Mutating a minibinder against a Methylacidiphilum hemoglobin-like protein

The target was the hemoglobin-like flavoprotein fused to a Roadblock/LC7 domain, from Methylacidiphilum.

Target sequence, possibly a single domain of the protein: MTQERIKLIQKSWLYVMDKADEAGRLFYKRLFEVEPNVRSLFKENIEKQGKKLIDVINWIVLNLQDIDTVFGGAKELARRHVRYGVQVEHYPLVGHTLIWTLGNIIGKEWTKELEQAWTEAYEALSQVMIEEHKKGQ

Starting minibinder: SRDELYRAVRRAAIRSYDAYERAARESEDPEEIERLARDFENVYKALQRILRRLRGESGFEALLEEQ

Here is the predicted structure of the unmutated complex.
């Protein structure tokens, strides 16, 4: 991740935060449309789950300059996901759903470069999480 | 109000990013580019603190406990 891409992600997140509640709802609506079977993994209502998702992403985005801290948090999250019954194949599903959601929320400011920056960030995080997930099995 | 403060700091963050981006394209002074990058990072962190108060967040560990 270049510093330029990190700042681009951070700037783009400002647009998402104006629509945080909408982004959280849109993410889970889409996720359950694409894969209804994952709904049973979530104990909270969609409003609360959406807020938790946005808050976690917000923490990640804030700390992208300190990638070791972000990876440490991702490992903790992956270990919790194992206890919740999350499977390895869920990580690509979440990634595609997230990128789709960001594009819809950001709208006209969504560019190919921005998509590539978010995709690179998610793929790096998900690789760390999948590796940690496999250790906890 | 806190909403007005949030929006004002958000506009400042956007302006700070734009100054950084322009310097990254046009400036021949690496120290200016780095200073502007740090300015954006600092405004961005201030914005995040305001947002956490608006949403009632505590810390990353608390977020994990509620997953």
């Amino acid at each position: 991740m270049t510093q330029e891409r990190i700042k681009l992600i951070q700037k783009s997140w400002l647009y998402v935060m104006d629509k945080a509640d909408e982004a959280g709802r849109l993410f889970y609506k889409r996720l359950f449309e694409v894969e209804p079977n994952v709904r049973s993994l979530f104990k909270e209502n969609i409003e609360k789950q959406g807020k938790k998702l946005i808050d976690v992403i917000n923490w990640i985005v804030l700390n992208l300059q300190d990638i070791d801290t972000v990876f440490g948090g991702a490992k903790e999250l992956a270990r919790r996901h194992v206890r919740y019954g999350v499977q390895v194949e869920h990580y690509p599903l979440v990634g595609h759903t997230l990128i789709w959601t960001l594009g819809n929320i950001i709208g006209k400011e969504w560019t190919k470069e921005l998509e590539q920056a978010w995709t690179e960030a998610y793929e790096a995080l998900s690789q760390v999480m999948i590796e940690e997930h496999k250790k906890g099995q | 109000s806190r909403d007005e403060l949030y929006r004002a700091v958000r506009r400042a963050a956007i302006r700070s990013y734009d100054a950084y981006e322009r310097a990254a394209r046009e400036s021949e002074d690496p120290e200016e580019i780095e200073r502007l990058a740090r300015d954006f990072e600092n405004v961005y962190k201030a914005l995040q603190r305001i947002l956490r108060r608006l949403r009632g967040e505590s810390g990353f560990e608390a977020l994990l406990e509620e997953q």

Every structure and binding effect described here was predicted by computer, not measured.

Round 1 tried Tyr20→His/Gln48→Val/Leu64→Thr on the starting design, the first parent. Tyr20 lay against target Lys7, Gln48 hydrogen-bonded to target Asn58 and touched Leu62, and Leu64 nestled among target Glu76, Leu77 and Arg80. The variant ranked far lower and was dropped. It could not be placed reliably on the target, so the damage could not be traced to any one mutation.

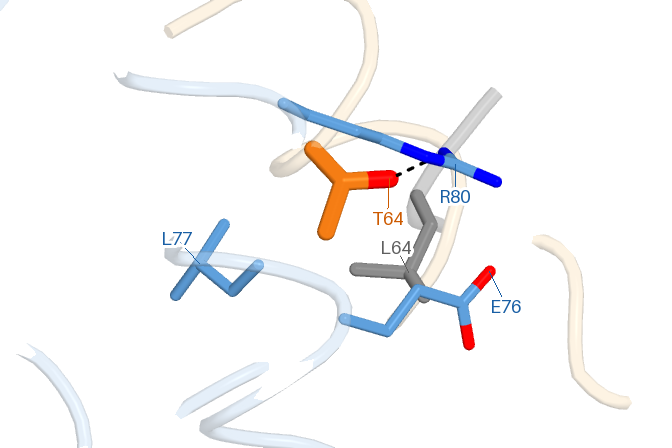
Leu64→Thr beside target Glu76, Leu77 and Arg80, with the old side chain in gray, the new one in orange and target residues in blue. Throughout, dashed lines are the polar contacts of just the one model drawn; the description keeps to bonds found in a majority of the models.

Round 2 made Glu41→Asp/Leu47→Ala in the binder's second helix. Glu41 formed a salt bridge with target Lys7 and touched Gln65, while Leu47 only grazed target Leu14. The pair was predicted to boost binding and became the parent. The shorter Asp41 kept the salt bridge, and binder Arg10, Ile14 and Arg55 gained contacts with target Leu14, Tyr15 and Met17, respectively, although binder Tyr44 lost some of its hold. Smaller side chains may have let the helices settle differently.

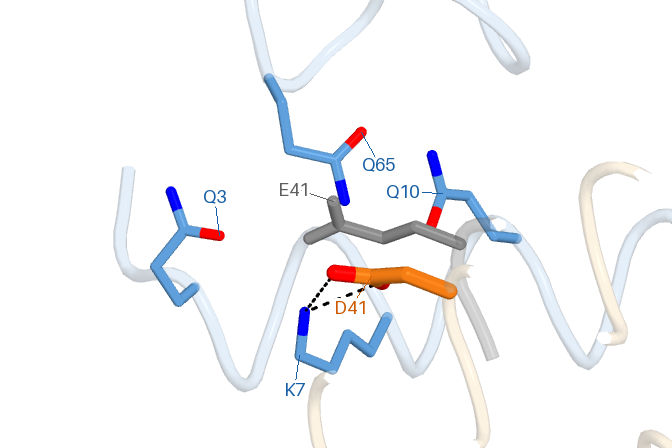
Glu41→Asp with target Gln3, Lys7, Gln10 and Gln65.

In round 3, Tyr20→Ala/Phe40→Tyr changed two rings that rested on target Lys7, with Phe40 also reaching target Gln10 and Lys11. This was expected to hurt badly, and no trustworthy binding arrangement emerged. Removing one ring and making the other more polar may have spoiled the packing around the lysine's hydrocarbon stem.

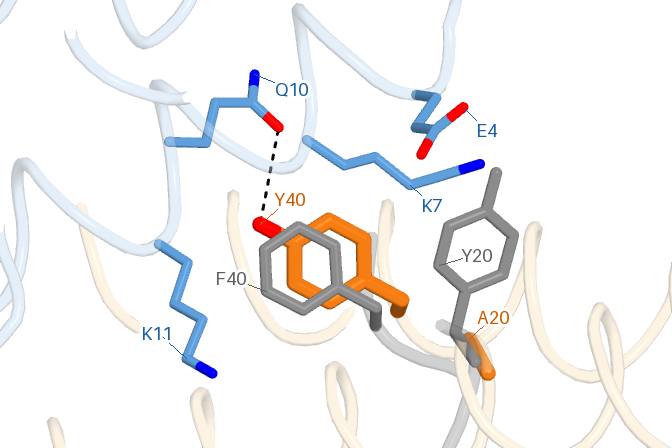
Tyr20→Ala/Phe40→Tyr near target Glu4, Lys7, Gln10 and Lys11.

Round 4 tested Asp3→Glu, at a first-helix position with no lasting target contact. It ranked higher and was carried forward. Glu3 also stayed clear of the target, but binder Tyr44 regained a hydrogen bond to the backbone of target Gln10. Glutamate suits helices better than aspartate does, so the benefit may have come through the binder's own fold.

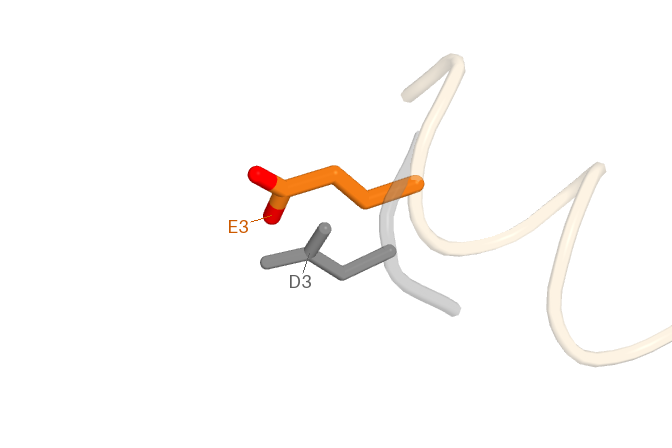
Asp3→Glu, with no target residue near enough to show.

Round 5 introduced Tyr20→Trp/Leu63→Val. In the parent, Tyr20 leaned on target Lys7, and Leu63, in the third helix, covered target Asp55 and Val56. The combination was predicted to diminish binding. Trp20 reached target Glu4 as well as Lys7, but Val63 let go of target Asp55 and binder Phe40 lost target Lys11. The bulkier ring may have fitted poorly, though either mutation could have been responsible.

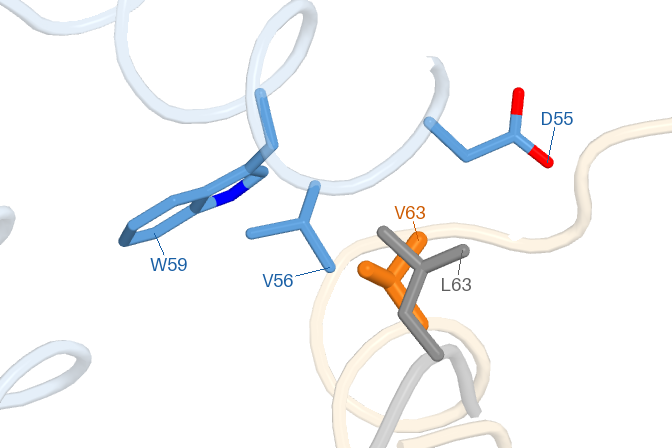
Leu63→Val beside target Asp55, Val56 and Trp59.

Round 6 tried Tyr20→Trp/Glu57→Ile/Leu63→Val, the same pair plus a change to a loop glutamate that had no regular partner on the target. It too ranked lower than the parent. Ile57 touched target Asp55, and binder Arg55 gained a salt bridge to target Asp21, while binder Arg10 and Phe40 lost some packing. The new contacts apparently could not offset the shared pair.

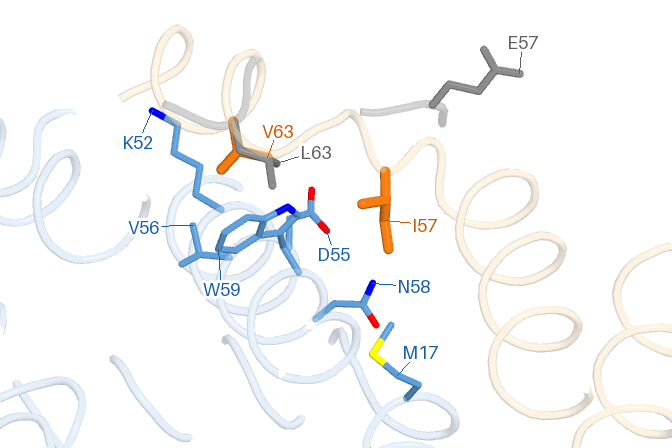
Glu57→Ile/Leu63→Val with target Met17, Lys52, Asp55, Val56, Asn58 and Trp59.

Round 7 made Ser58→Glu in the same loop, where the serine made no consistent contact. The mutation was predicted to be neutral and was not kept. Glu58 found no partner either, which probably explains why the added charge mattered little.

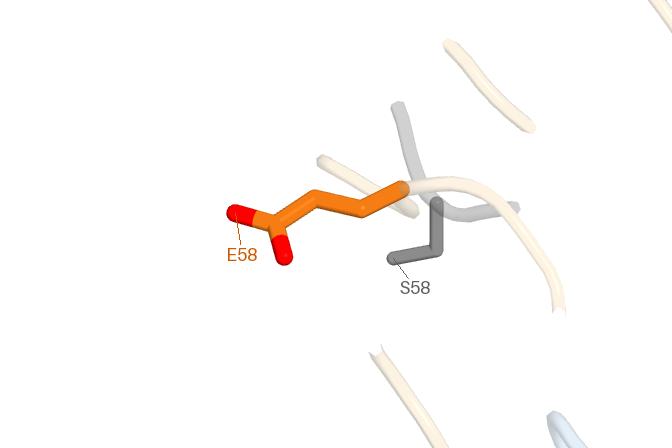
Ser58→Glu, with no target residue within drawing distance.

Round 8 combined Tyr20→Trp/Ala62→Ser/Leu63→Val. Ala62 sat off the interface, while the other two positions met target Lys7, Asp55 and Val56 as before. The set was expected to hurt. Ser62 made no lasting contact, and binder Phe40 again lost target Lys11. This time Val63 held both of its target neighbors, so losing Asp55 was unlikely to be the common problem.

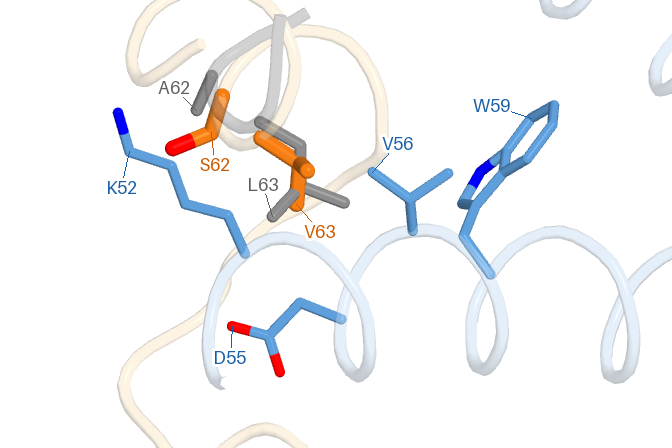
Ala62→Ser/Leu63→Val near target Lys52, Asp55, Val56 and Trp59.

In round 9, Arg10→Phe replaced a first-helix residue that lay on target Leu14 and formed a salt bridge with target Asp18. The change was predicted to be deleterious. Phe10 touched target Leu14 and Tyr15, and binder Arg7 took over the salt bridge, but the link between binder Asp18 and target Lys11 vanished, as did binder Tyr44's hydrogen bond. Arginine probably suited this spot by offering both a greasy stem and a charged tip.

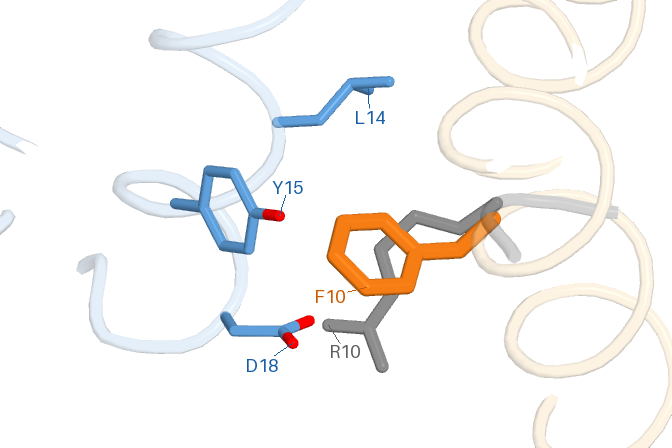
Arg10→Phe with target Leu14, Tyr15 and Asp18.

Round 10 tested Val9→Leu/Gly59→Ser/Leu63→Val. Of the old residues, only Leu63 consistently met the target, at Asp55 and Val56. The variant ranked higher and became the parent. Val63 kept those contacts, Leu9 and Ser59 stayed off the interface, and binder Arg7 gained a salt bridge to target Asp18. No single mutation could be credited. Still, both Val63 and the loss of binder Phe40's contact with target Lys11 were tolerated here, which pointed to Trp20 as the likelier liability earlier.

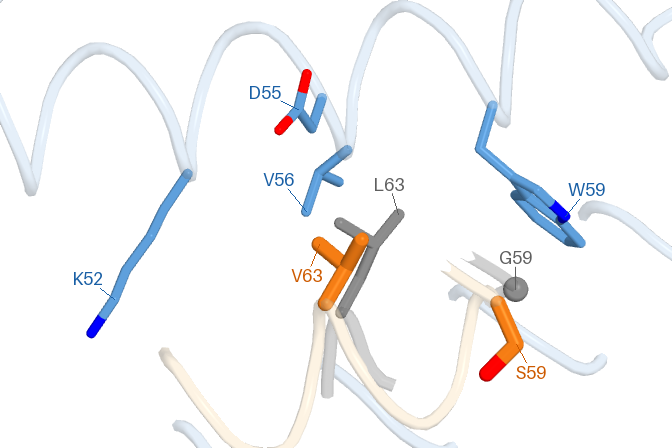
Gly59→Ser/Leu63→Val beside target Lys52, Asp55, Val56 and Trp59.

Round 11 made Phe40→Tyr/Phe60→Met. Phe40 rested on target Lys7 and Gln10, and Phe60 on target Trp59 and Gly73. Together the mutations were predicted to diminish binding. Tyr40 made new hydrogen bonds at target Lys7 and Lys11 but left Gln10, and Met60 kept only target Trp59. Salt bridges from binder Arg7 and Asp18 also disappeared. Accommodating the hydroxyl may have disturbed more than it added.

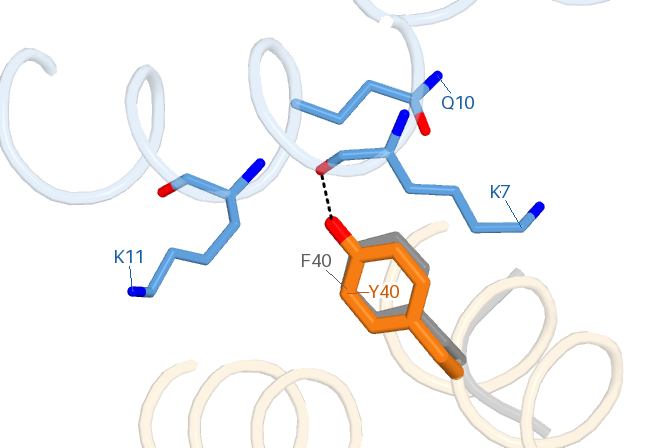
Phe40→Tyr among target Lys7, Gln10 and Lys11.

Round 12 changed only the ring over target Trp59 and Gly73, with Phe60→Leu. It ranked about level with the parent, which stayed in place. Leu60 touched just the tryptophan, suggesting that the glycine contact was dispensable and casting more suspicion on Tyr40 in the previous round.

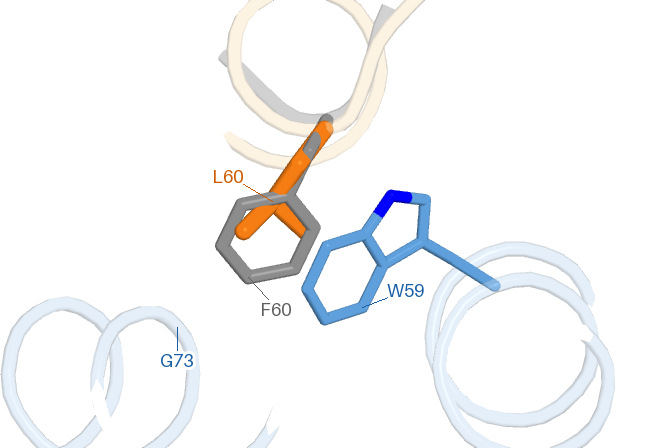
Phe60→Leu beside target Trp59 and Gly73.

Round 13 tried Leu64→Met, where leucine sat against target Glu76, Leu77 and Arg80 and made a backbone hydrogen bond with that arginine. The predicted effect was neutral, and the parent was retained. Met64 preserved all of these interactions, so a flexible hydrophobic residue of similar size seemed an adequate substitute. Extra polar contacts from binder Glu66 and Gln67 brought no evident gain.

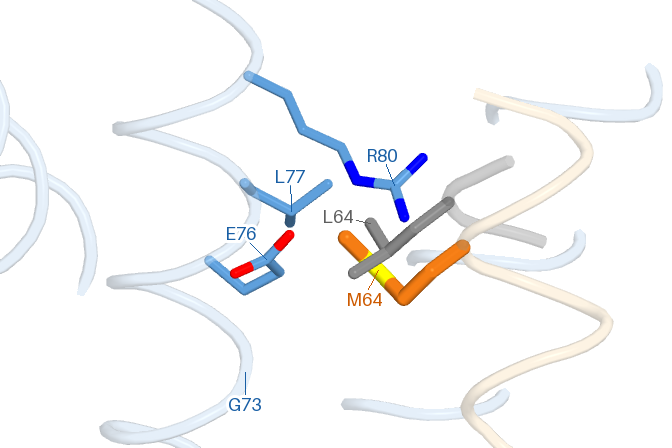
Leu64→Met with target Gly73, Glu76, Leu77 and Arg80.

In round 14, Tyr6→Trp/Phe60→Ser altered a tyrosine that brushed target Leu14 and Met17, along with the ring on target Trp59 and Gly73. The pair was expected to neither help nor hurt and was set aside. Trp6 settled more fully onto its target neighbors, and Ser60 hydrogen-bonded to target Trp59. Binder Arg10, however, lost its salt bridge and Leu64 shifted its packing, so gains and losses may have canceled.

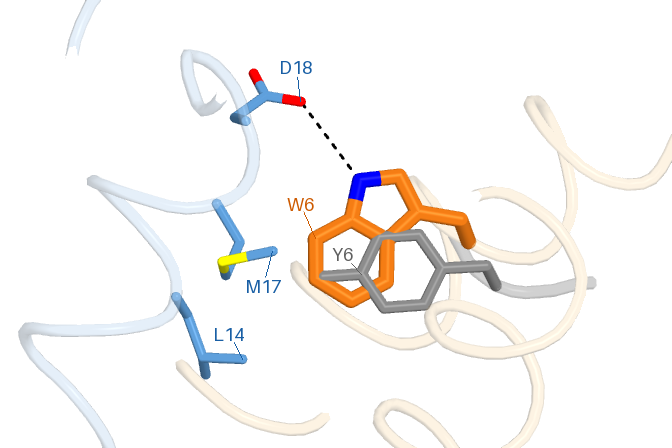
Tyr6→Trp near target Leu14, Met17 and Asp18.

Round 15 introduced Phe40→Met/Gln48→Ala/Glu66→Arg. Phe40 contacted target Lys7 and Gln10, Gln48 met target Asn58 and Leu62, and Glu66 lay against target Lys52 with a backbone hydrogen bond. The trio was predicted to be strongly deleterious and gave no dependable model of the complex. Losing the ring, losing the glutamine's hydrogen bond and placing a positive charge beside a lysine were all plausible causes.

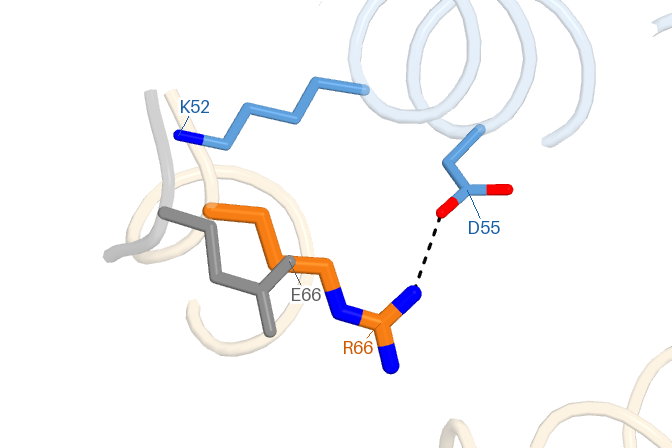
Glu66→Arg beside target Lys52 and Asp55.

Round 16 tested Phe40→Leu/Leu64→Tyr/Glu66→Trp. On the target, Phe40 touched Lys7 and Gln10, Leu64 the patch around Leu77, and Glu66 the side of Lys52. This design ranked far lower. Leu40 no longer reached target Gln10, Tyr64 lost target Leu77, and binder Tyr44 lost its hydrogen bond, although Trp66 kept the old contacts. A poorer fit at positions 40 and 64 was a possible explanation, but the effects were not separated.

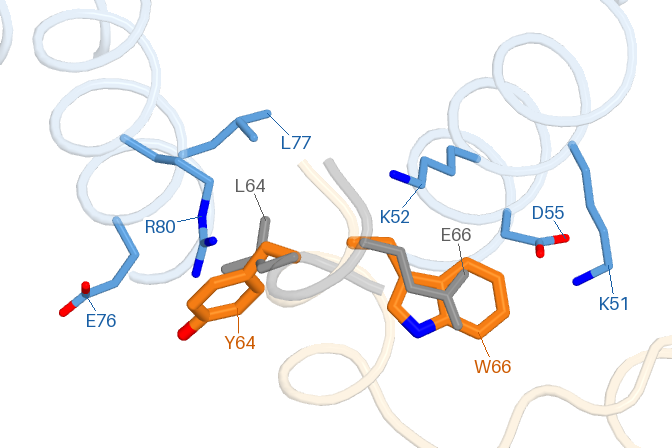
Leu64→Tyr/Glu66→Trp with target Lys51, Lys52, Asp55, Glu76, Leu77 and Arg80.

Round 17 made Arg10→Pro, replacing the arginine that spanned target Leu14 and Asp18. It was expected to hurt severely. Pro10 still touched the leucine but could not form the salt bridge, and binder Tyr44's hydrogen bond was lost again. Proline also lacks the backbone hydrogen a helix needs, which may explain why it fared worse than phenylalanine.

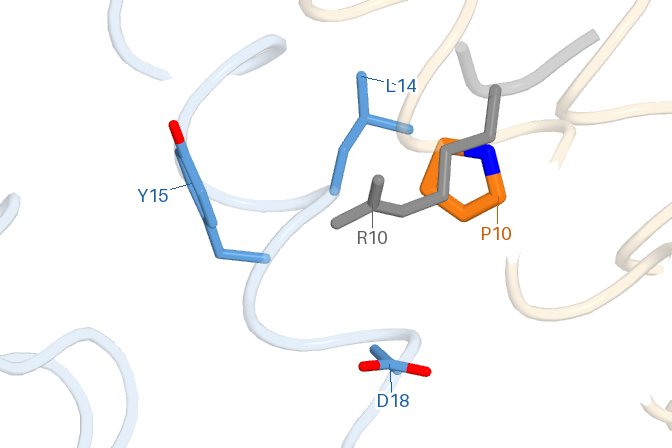
Arg10→Pro near target Leu14, Tyr15 and Asp18.

Round 18 tried Tyr44→Ser. The tyrosine stretched across target Gln10, Leu14 and Leu62 and hydrogen-bonded to the glutamine's backbone. The mutation was predicted to diminish binding sharply. Ser44 scarcely reached target Gln10, and binder Arg7 lost its salt bridge. Since round 2 had improved without the hydrogen bond, the missing ring was probably the greater loss.

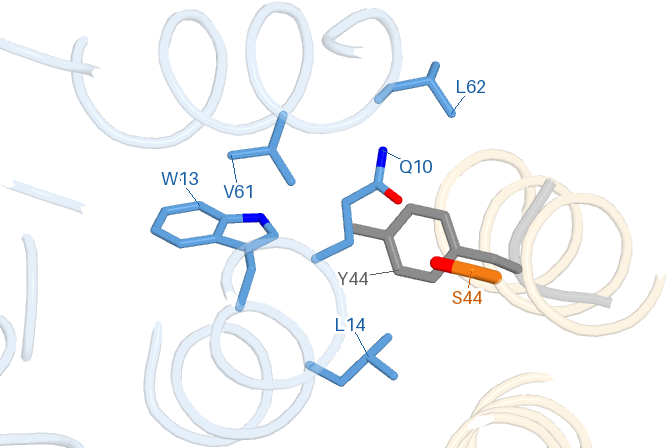
Tyr44→Ser among target Gln10, Trp13, Leu14, Val61 and Leu62.

The best design was therefore the parent from round 10, carrying Asp3→Glu/Val9→Leu/Glu41→Asp/Leu47→Ala/Gly59→Ser/Leu63→Val. It ranked far higher than the start, and its interface was predicted with confidence.

Final sequence: SREELYRALRRAAIRSYDAYERAARESEDPEEIERLARDFDNVYKAAQRILRRLRGESSFEAVLEEQ

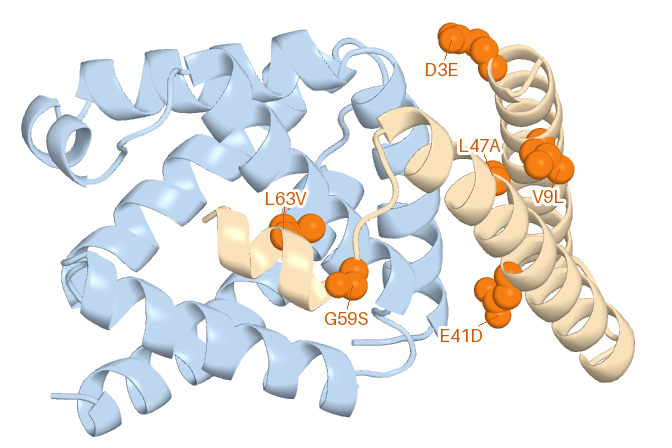
The final complex, with the target in pale blue, the binder in pale orange and the side chains that differ from the start as orange spheres.

Against this target, the predictions favored aromatic side chains along the target helix running from Lys7 to Leu14. Binder Tyr44 had the clearest support. Tyr20 and Phe40 also looked worth keeping, since every variant that changed them ranked lower, though always alongside other mutations. Binder Tyr17 shared this surface but went untested. Around the rings, the favored design matched polar partners: binder Arg7 and Arg10 with target Asp18, binder Asp18 with target Lys11, binder Asp41 with target Lys7, and binder Gln48 with target Asn58.

The binder's third helix appeared more forgiving. The predictions accepted leucine or methionine at 64, leucine or valine at 63, and phenylalanine, leucine or, together with Trp6, serine at 60. They favored modest substitutions, several away from the interface, and did not reliably reward extra contacts. They argued against shrinking Tyr44, trading Arg10 for a hydrophobic residue or especially proline, and combinations that resized the rings at 20 and 40 or removed Gln48.